# Reading a minibinder interface on an insect CS domain

The surface this binder covers is a stretch of beta strands and the loops and short helices beside them. A leucine and a tryptophan lie near its middle, with acidic side chains on either side. It belongs to a CS domain-containing protein from Hemiptera, and the binder is a helical protein of 73 residues.

Target sequence: MAVSHFDEKSGIIPCNTEWGRWWQTVDELHIEITLPVNTKSKDVKVNVTNSSITCQILGKPLFSGNLFRKVRADDTLWTLEDNGTLLNIVLTKADYSNKENVWEAIMEDGSFKADPITYIEMMKKMDLEKLQMKIL

Starting binder sequence: SALEIFRAVMRNADARRLMYKLLAEHEKIGGRVVSKEVAQGLLAQAKTRESRELFRRFIKVFREATRAREAAQ

Here is the predicted structure of the unmutated complex.
Amino acid sequence: MAVSHFDEKSGIIPCNTEWGRWWQTVDELHIEITLPVNTKSKDVKVNVTNSSITCQILGKPLFSGNLFRKVRADDTLWTLEDNGTLLNIVLTKADYSNKENVWEAIMEDGSFKADPITYIEMMKKMDLEKLQMKIL
Amino acid sequence: SALEIFRAVMRNADARRLMYKLLAEHEKIGGRVVSKEVAQGLLAQAKTRESRELFRRFIKVFREATRAREAAQ
């Protein structure tokens, strides 16, 4: 069964890829990339526009192209975790208030697409998050 | 909420330290929105994953509040 690996401990529903995993919340897209040991901040180049992303690690492109949906480029931040072995890129969704704010994939061309069961769980999780935001 | 994020930052010594650095940059530029590049540089100084996540959330809320204030003028 190639069903999503719901991480109950962290409360996220990740989509696994060859380089790591990604997940989303109501207002954010999180891209988590496994890096070679001893990767430093200077080795990471993340460039995001409202509609595109380019990621280079150690001078080599990891992925590049048009994003599935628009983001707020000026709010993009990334961090190195676990002694430089994990890169976490956080994109802020441009319009998370309408019903079509759920991402099916990272890229417009369908790259890194969530399988259907994972996508359904992501949708359910985000419906719950939206309800919690109204209550709180 | 912004208040909950602020309270969490205040309870975490590392995140609080970085918050004060961000506020100092904000004051230095006359109360305008601190650039993504400056915020990214400060975020890289966080010592733990927990403080990094708390400070990241503070950056987002603080920059948004600053933008809203500027738009109302």

Every structure and binding outcome here is computed, not measured.

In the starting model, binder helix 3 lies against target L77 and W78, while helix 4 reaches target acids including D27, E28, D74, D75 and E81. Swaps always refer to the binder, and each variant is made from the best design so far.

## Helix 4 and its neighbours

Problem: Is it true that R49->K/K60->N would leave binding unaffected?

Solution: No, predicted binding drops sharply. On helix 4, R49 forms a salt bridge with target E32 and rests against E81, while K60 pairs with target D27 and E28. Lysine shortens the first side chain and asparagine removes the charge of the second. The variant has no reliable placement, and neither swap can be blamed alone.

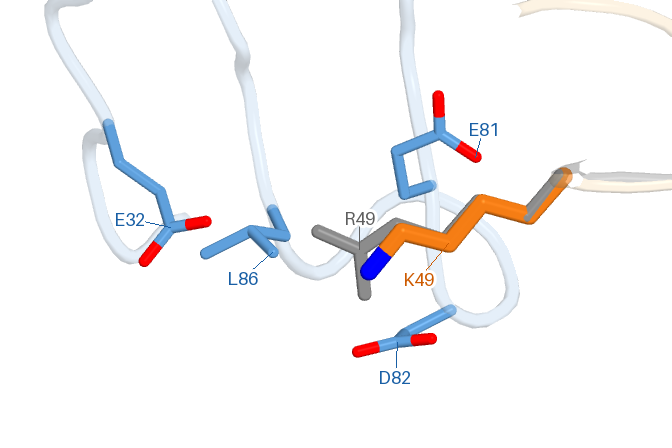
R49->K overlaid on the earlier pose near target E32, E81 and D82, with the old side chain gray, the new one orange and target residues blue. Each close-up shows one of several predicted models, with close polar atoms joined by dashes; the description keeps to bonds found in a majority of the models.

Problem: Is the interaction likely to be reinforced by A8->E/K36->Q/V61->I?

Solution: No, it is predicted to weaken. On helix 3, position 36 stays against target D74 but trades a hydrogen bond to the backbone of A73 for one to that of T76. Binder positions 8 and 61, on helices 1 and 4, make no lasting target contact. Binder R49 shifts to a salt bridge with target E81. None of this clearly explains the decline.

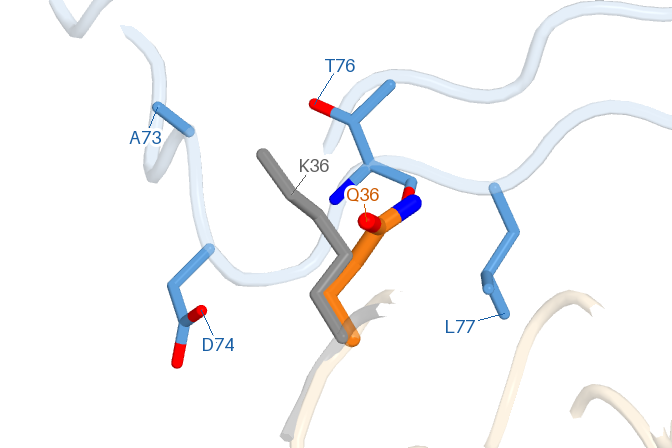
K36->Q beside target A73, D74 and T76.

Problem: Is R49->V/K60->R/E64->I favourable or unfavourable for binding?

Solution: Unfavourable, in the prediction. R60 preserves the pairing with target D27 and E28, but V49 loses target E32 and E81. I64 gives up a salt bridge to target R72, along with an awkward closeness to the like charge of D75. The lost ion pairs plausibly outweigh that relief.

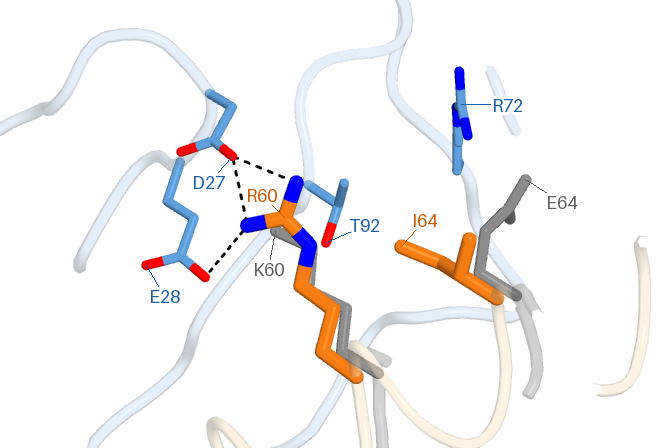
K60->R/E64->I with target D27, E28 and R72.

Problem: Would we regret ordering R49->I/K60->Q, binding-wise?

Solution: Probably; predicted binding gets far worse, and the binder cannot be placed with confidence. Both swaps remove positive charges that face target acids, E32 for position 49 and D27 and E28 for position 60, which suggests that charge pairing helps hold helix 4 on the target.

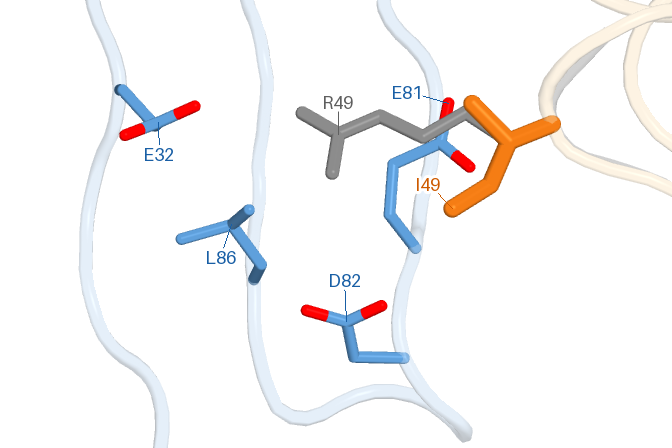
R49->I overlaid on the earlier pose near target E32, E81 and D82.

## Helix 3 and the target strand

Problem: Would A8->E/K36->Q/A44->L leave binding as it is?

Solution: No, predicted binding rises greatly, and this becomes the best design so far. E8 stays clear of the target, and Q36 again bonds to the backbone of target T76. Where A44 makes no steady contact, the longer L44 reaches target S41 and W78, and binder R56 now also touches target L77. Leucine suits a tryptophan's broad nonpolar face, though this variant does not isolate its effect.

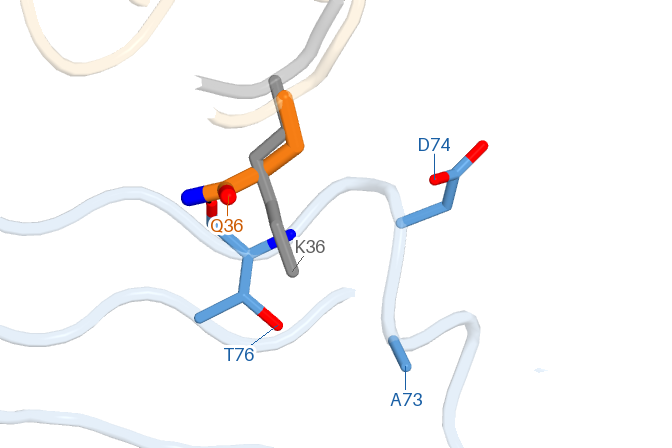
K36->Q with target A73, D74 and T76.

Problem: Is E8->A/Q36->K likely to strengthen the interaction?

Solution: No, the prediction leaves it about as it is, so E8 and Q36 stay. K36 returns to the backbone of target A73, A8 makes no steady contact, and R49 moves its charge pairing from target E32 to E81 and D82. Notice that this variant is simply the starting binder plus A44->L. The leucine therefore accounts for the preceding gain.

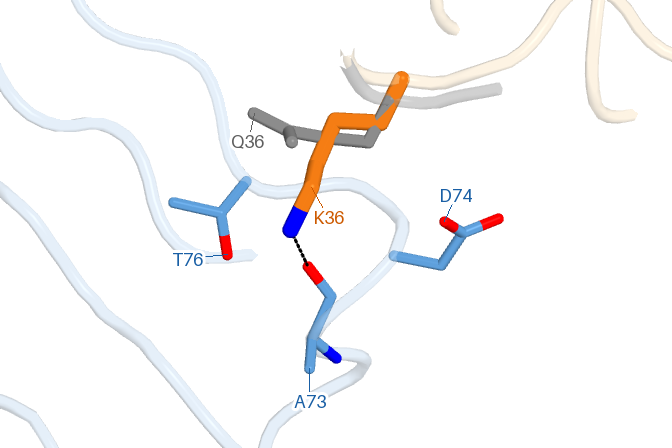
Q36->K with target A73, D74 and T76.

## The arginines of helix 4

Problem: Does I59->N/R63->D work for binding or against it?

Solution: Strongly against, by the prediction, with no dependable bound arrangement. I59 offers a nonpolar surface to target L77, which polar asparagine matches poorly. R63 pairs with target D74 and D75 and bonds to the D74 backbone, whereas aspartate would face them with their own charge. Either change could be responsible.

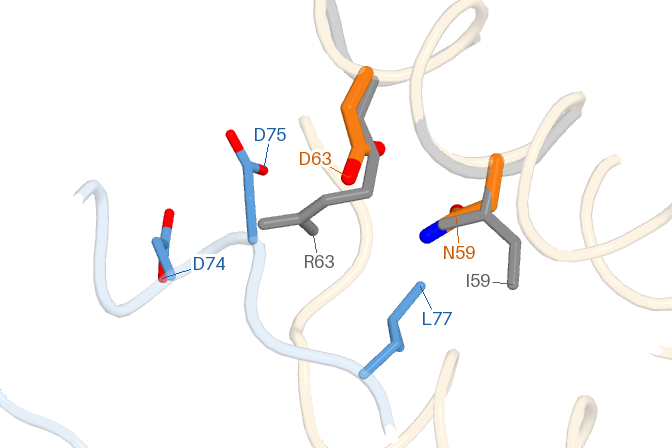
I59->N/R63->D overlaid on the earlier pose near target D74, D75 and L77.

Problem: Is R56->V a swap we would regret ordering?

Solution: Probably; modelled binding gets much worse. Arginine does double duty here, pairing with target E28 while lying against L77 and V90. Valine keeps only L77. Binder R57 takes over target E28, but Q40 loses target L77 and R49 loses target E32. Position 56 appears to need both length and charge.

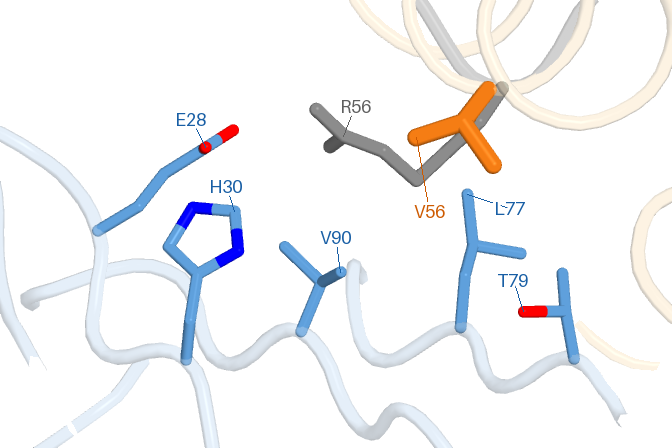
R56->V among target E28, L77 and V90.

Problem: Is it true that R49->Q would make no difference to binding?

Solution: No, predicted binding falls steeply. Glutamine still touches target E81 but cannot form the salt bridge to E32. Further away, L44 loses target S41 and R56 loses target L77. This lone swap suggests that polarity cannot replace arginine's charge. The milder decline with V49 earlier may reflect its companion swaps or its different parent.

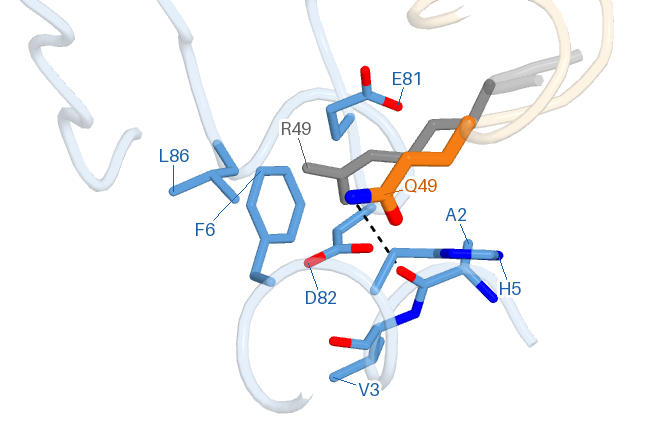
R49->Q near target E81, D82 and L86.

## In and around the contact face

Problem: Is the interaction likely to be reinforced by V38->T?

Solution: Yes, it is predicted to strengthen, and T38 joins the best design so far. Threonine resembles valine in shape, with a hydroxyl replacing a methyl. Neither residue at this helix 3 position holds a contact with the target, so the contacts leave the gain unexplained.

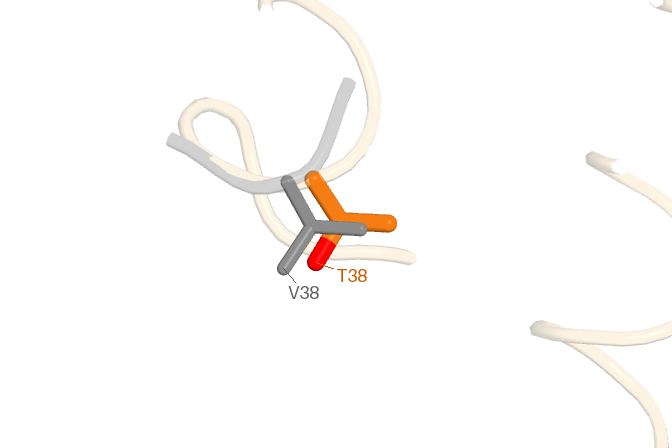
V38->T, with no target residue near enough to draw.

Problem: Should we call R49->D/R67->K favourable or unfavourable?

Solution: Very unfavourable in the prediction, which settles on no trustworthy complex. Lysine retains the charge with which R67 meets target D75. Aspartate at 49, however, brings a negative charge toward target E32 and E81. Repulsion there is the likelier cause, though the swaps are not separated.

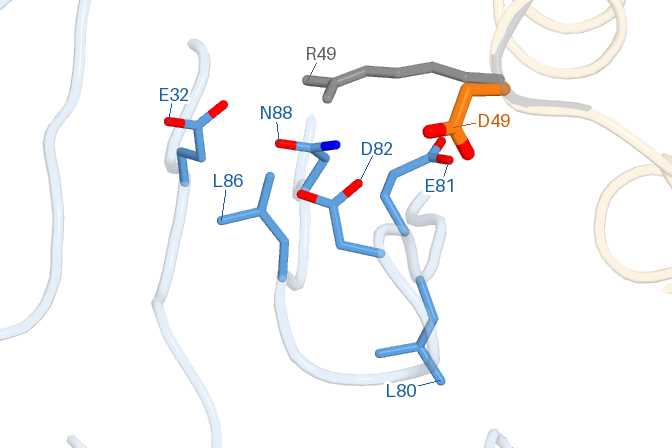
R49->D overlaid on the earlier pose near target E32, E81 and D82.

Problem: Would we be sorry to have ordered Q36->K/R49->H/I59->D?

Solution: Probably; expected binding is far worse, and the binder's position becomes uncertain. K36, beside target D74, has been tolerated before. Histidine is shorter than arginine and mostly neutral, so it likely serves target E32 poorly, while D59 puts a charge where isoleucine covers target L77.

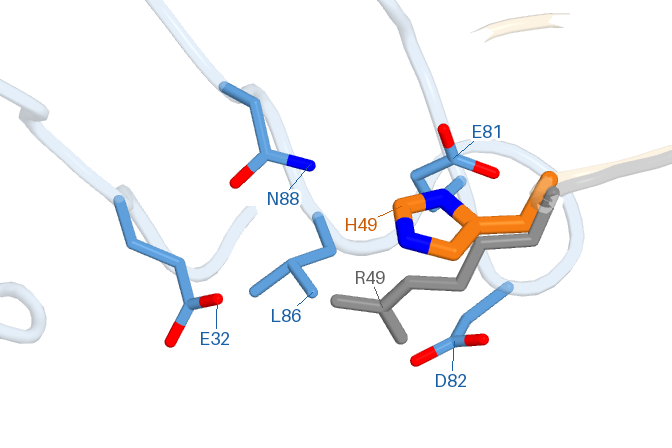
R49->H overlaid on the earlier pose near target E32, E81 and D82.

Problem: Would V33->P/Q36->K/R63->M leave binding untouched?

Solution: No, computed binding drops a long way. Binder loop position 33 has no steady target contact either way, and K36 touches target D74 and T76 without the backbone hydrogen bond. M63 loses arginine's whole hold on target D74 and D75, although binder R67 picks up the D74 backbone. The lost charge is a plausible cause, but proline could also alter the loop.

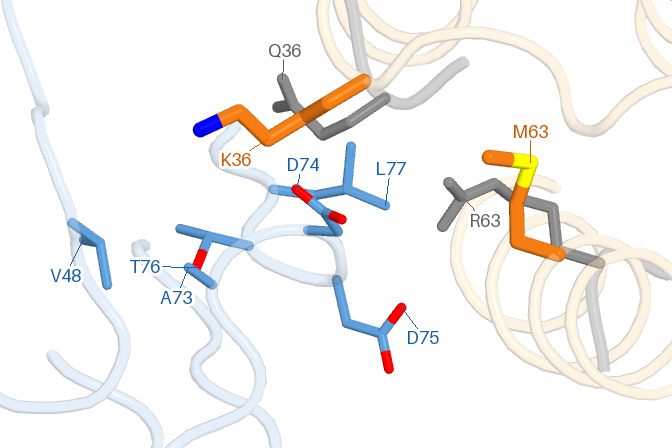
Q36->K/R63->M with target D74, D75 and T76.

Problem: Is I29->A/Q36->K/R49->K likely to tighten the interaction?

Solution: No, it is predicted to loosen. K36 stays on target D74 but loses the T76 backbone bond. K49 touches target E81 without bridging to E32, hinting that arginine's reach matters as well as its charge. Position 29, on helix 2, makes no lasting target contact, though an effect on the binder's fold remains possible.

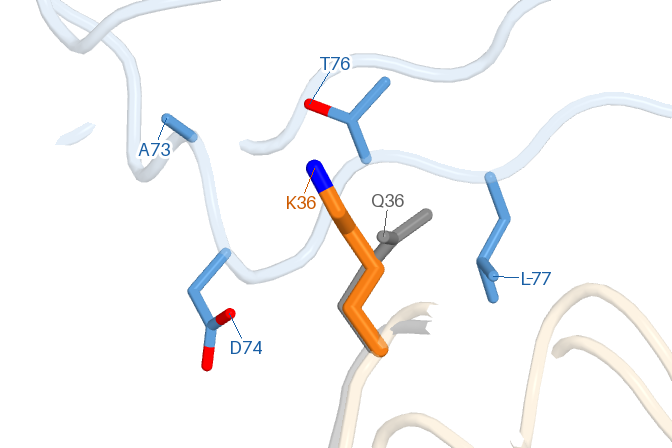
Q36->K beside target A73, D74 and T76.

Problem: Is L44->Y/R56->M/R63->Y favourable or unfavourable for binding?

Solution: Strongly unfavourable as modelled, with no convincing docked structure. Methionine and tyrosine cannot replace the salt bridges from R56 to target E28 and from R63 to target D74 and D75. Y44 also brings a bulkier ring to where leucine meets target S41 and W78. Their separate costs are unknown.

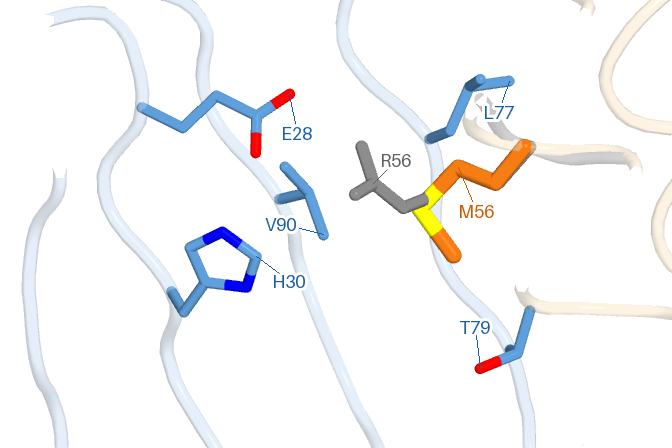
R56->M overlaid on the earlier pose near target E28, L77 and V90.

Problem: Is Q40->V something we would regret ordering?

Solution: Probably; predicted binding is far worse, and no reliable pose emerges. From helix 3, Q40 lies against target L77 and W78 and hydrogen-bonds to the W78 backbone. Valine's short, nonpolar side chain cannot make that bond and is less comfortable in a helix. Either shortcoming could contribute.

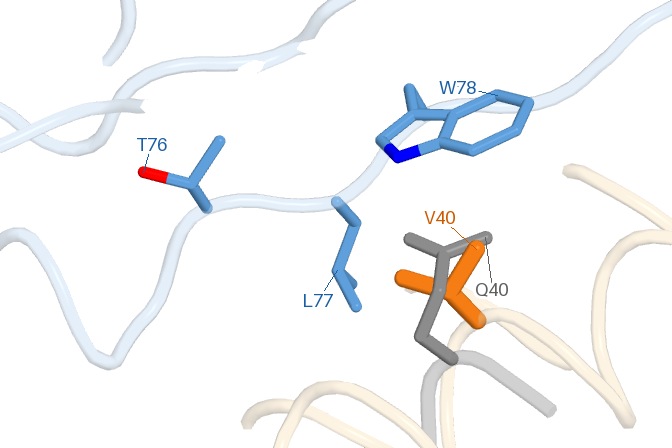
Q40->V beside target T76, L77 and W78.

Problem: Is it true that M19->K/R57->K would leave binding unaffected?

Solution: No, predicted binding rises, and both swaps are kept. Position 19 on helix 2 and position 57 on helix 4 make no persistent target contact before or after, so contacts offer no explanation. Added positive charge might suit this acidic surface, but neither swap can claim the credit alone.

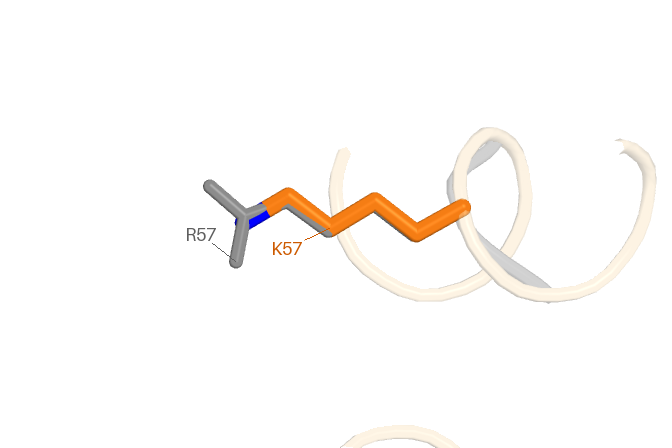
R57->K, with no target residue near enough to draw.

## The whole interface

The best design overall carries A8->E/M19->K/K36->Q/V38->T/A44->L/R57->K. Its interface is confidently modelled, and its predicted binding is far better than that of the starting binder.

Final binder sequence: SALEIFREVMRNADARRLKYKLLAEHEKIGGRVVSQETAQGLLLQAKTRESRELFRKFIKVFREATRAREAAQ

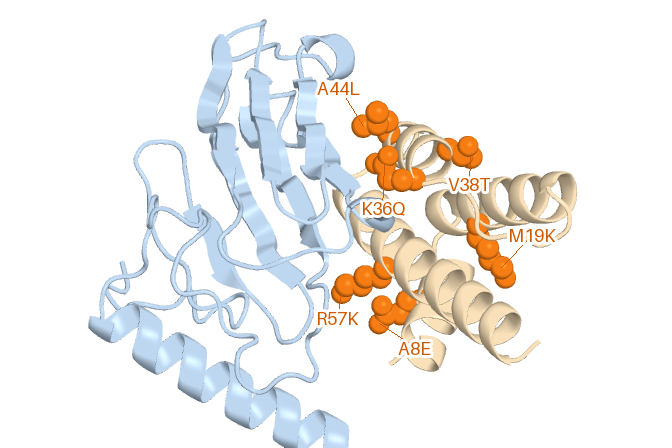
The final complex, with the target pale blue, the binder pale orange and side chains that differ from the start as orange spheres.

What, then, does this target want? The predictions favour a snug centre flanked by positive charge. In the centre, binder L43 and I59 cover target L77, Q40 bonds to the backbone of target W78, and leucine at 44 reaches target S41 and W78. Position 36 accepts glutamine or lysine.

Around that centre, they favour long basic side chains. Binder R49 and R52 pair with target E81, and R49 also meets target D82 in the final model, in place of E32. R56 serves target E28, K60 serves target D27 and E28, and R63 and R67 serve target D74 and D75. Away from the contacts, binder T38 and the K19 and K57 pair are favoured for reasons that remain unclear.

The clearest things to avoid are valine at binder position 40 or 56 and glutamine at 49, each predicted to be very costly alone. The combined swaps also argue against removing or reversing the charges at 49, 60 and 63, and against a polar or acidic residue at 59.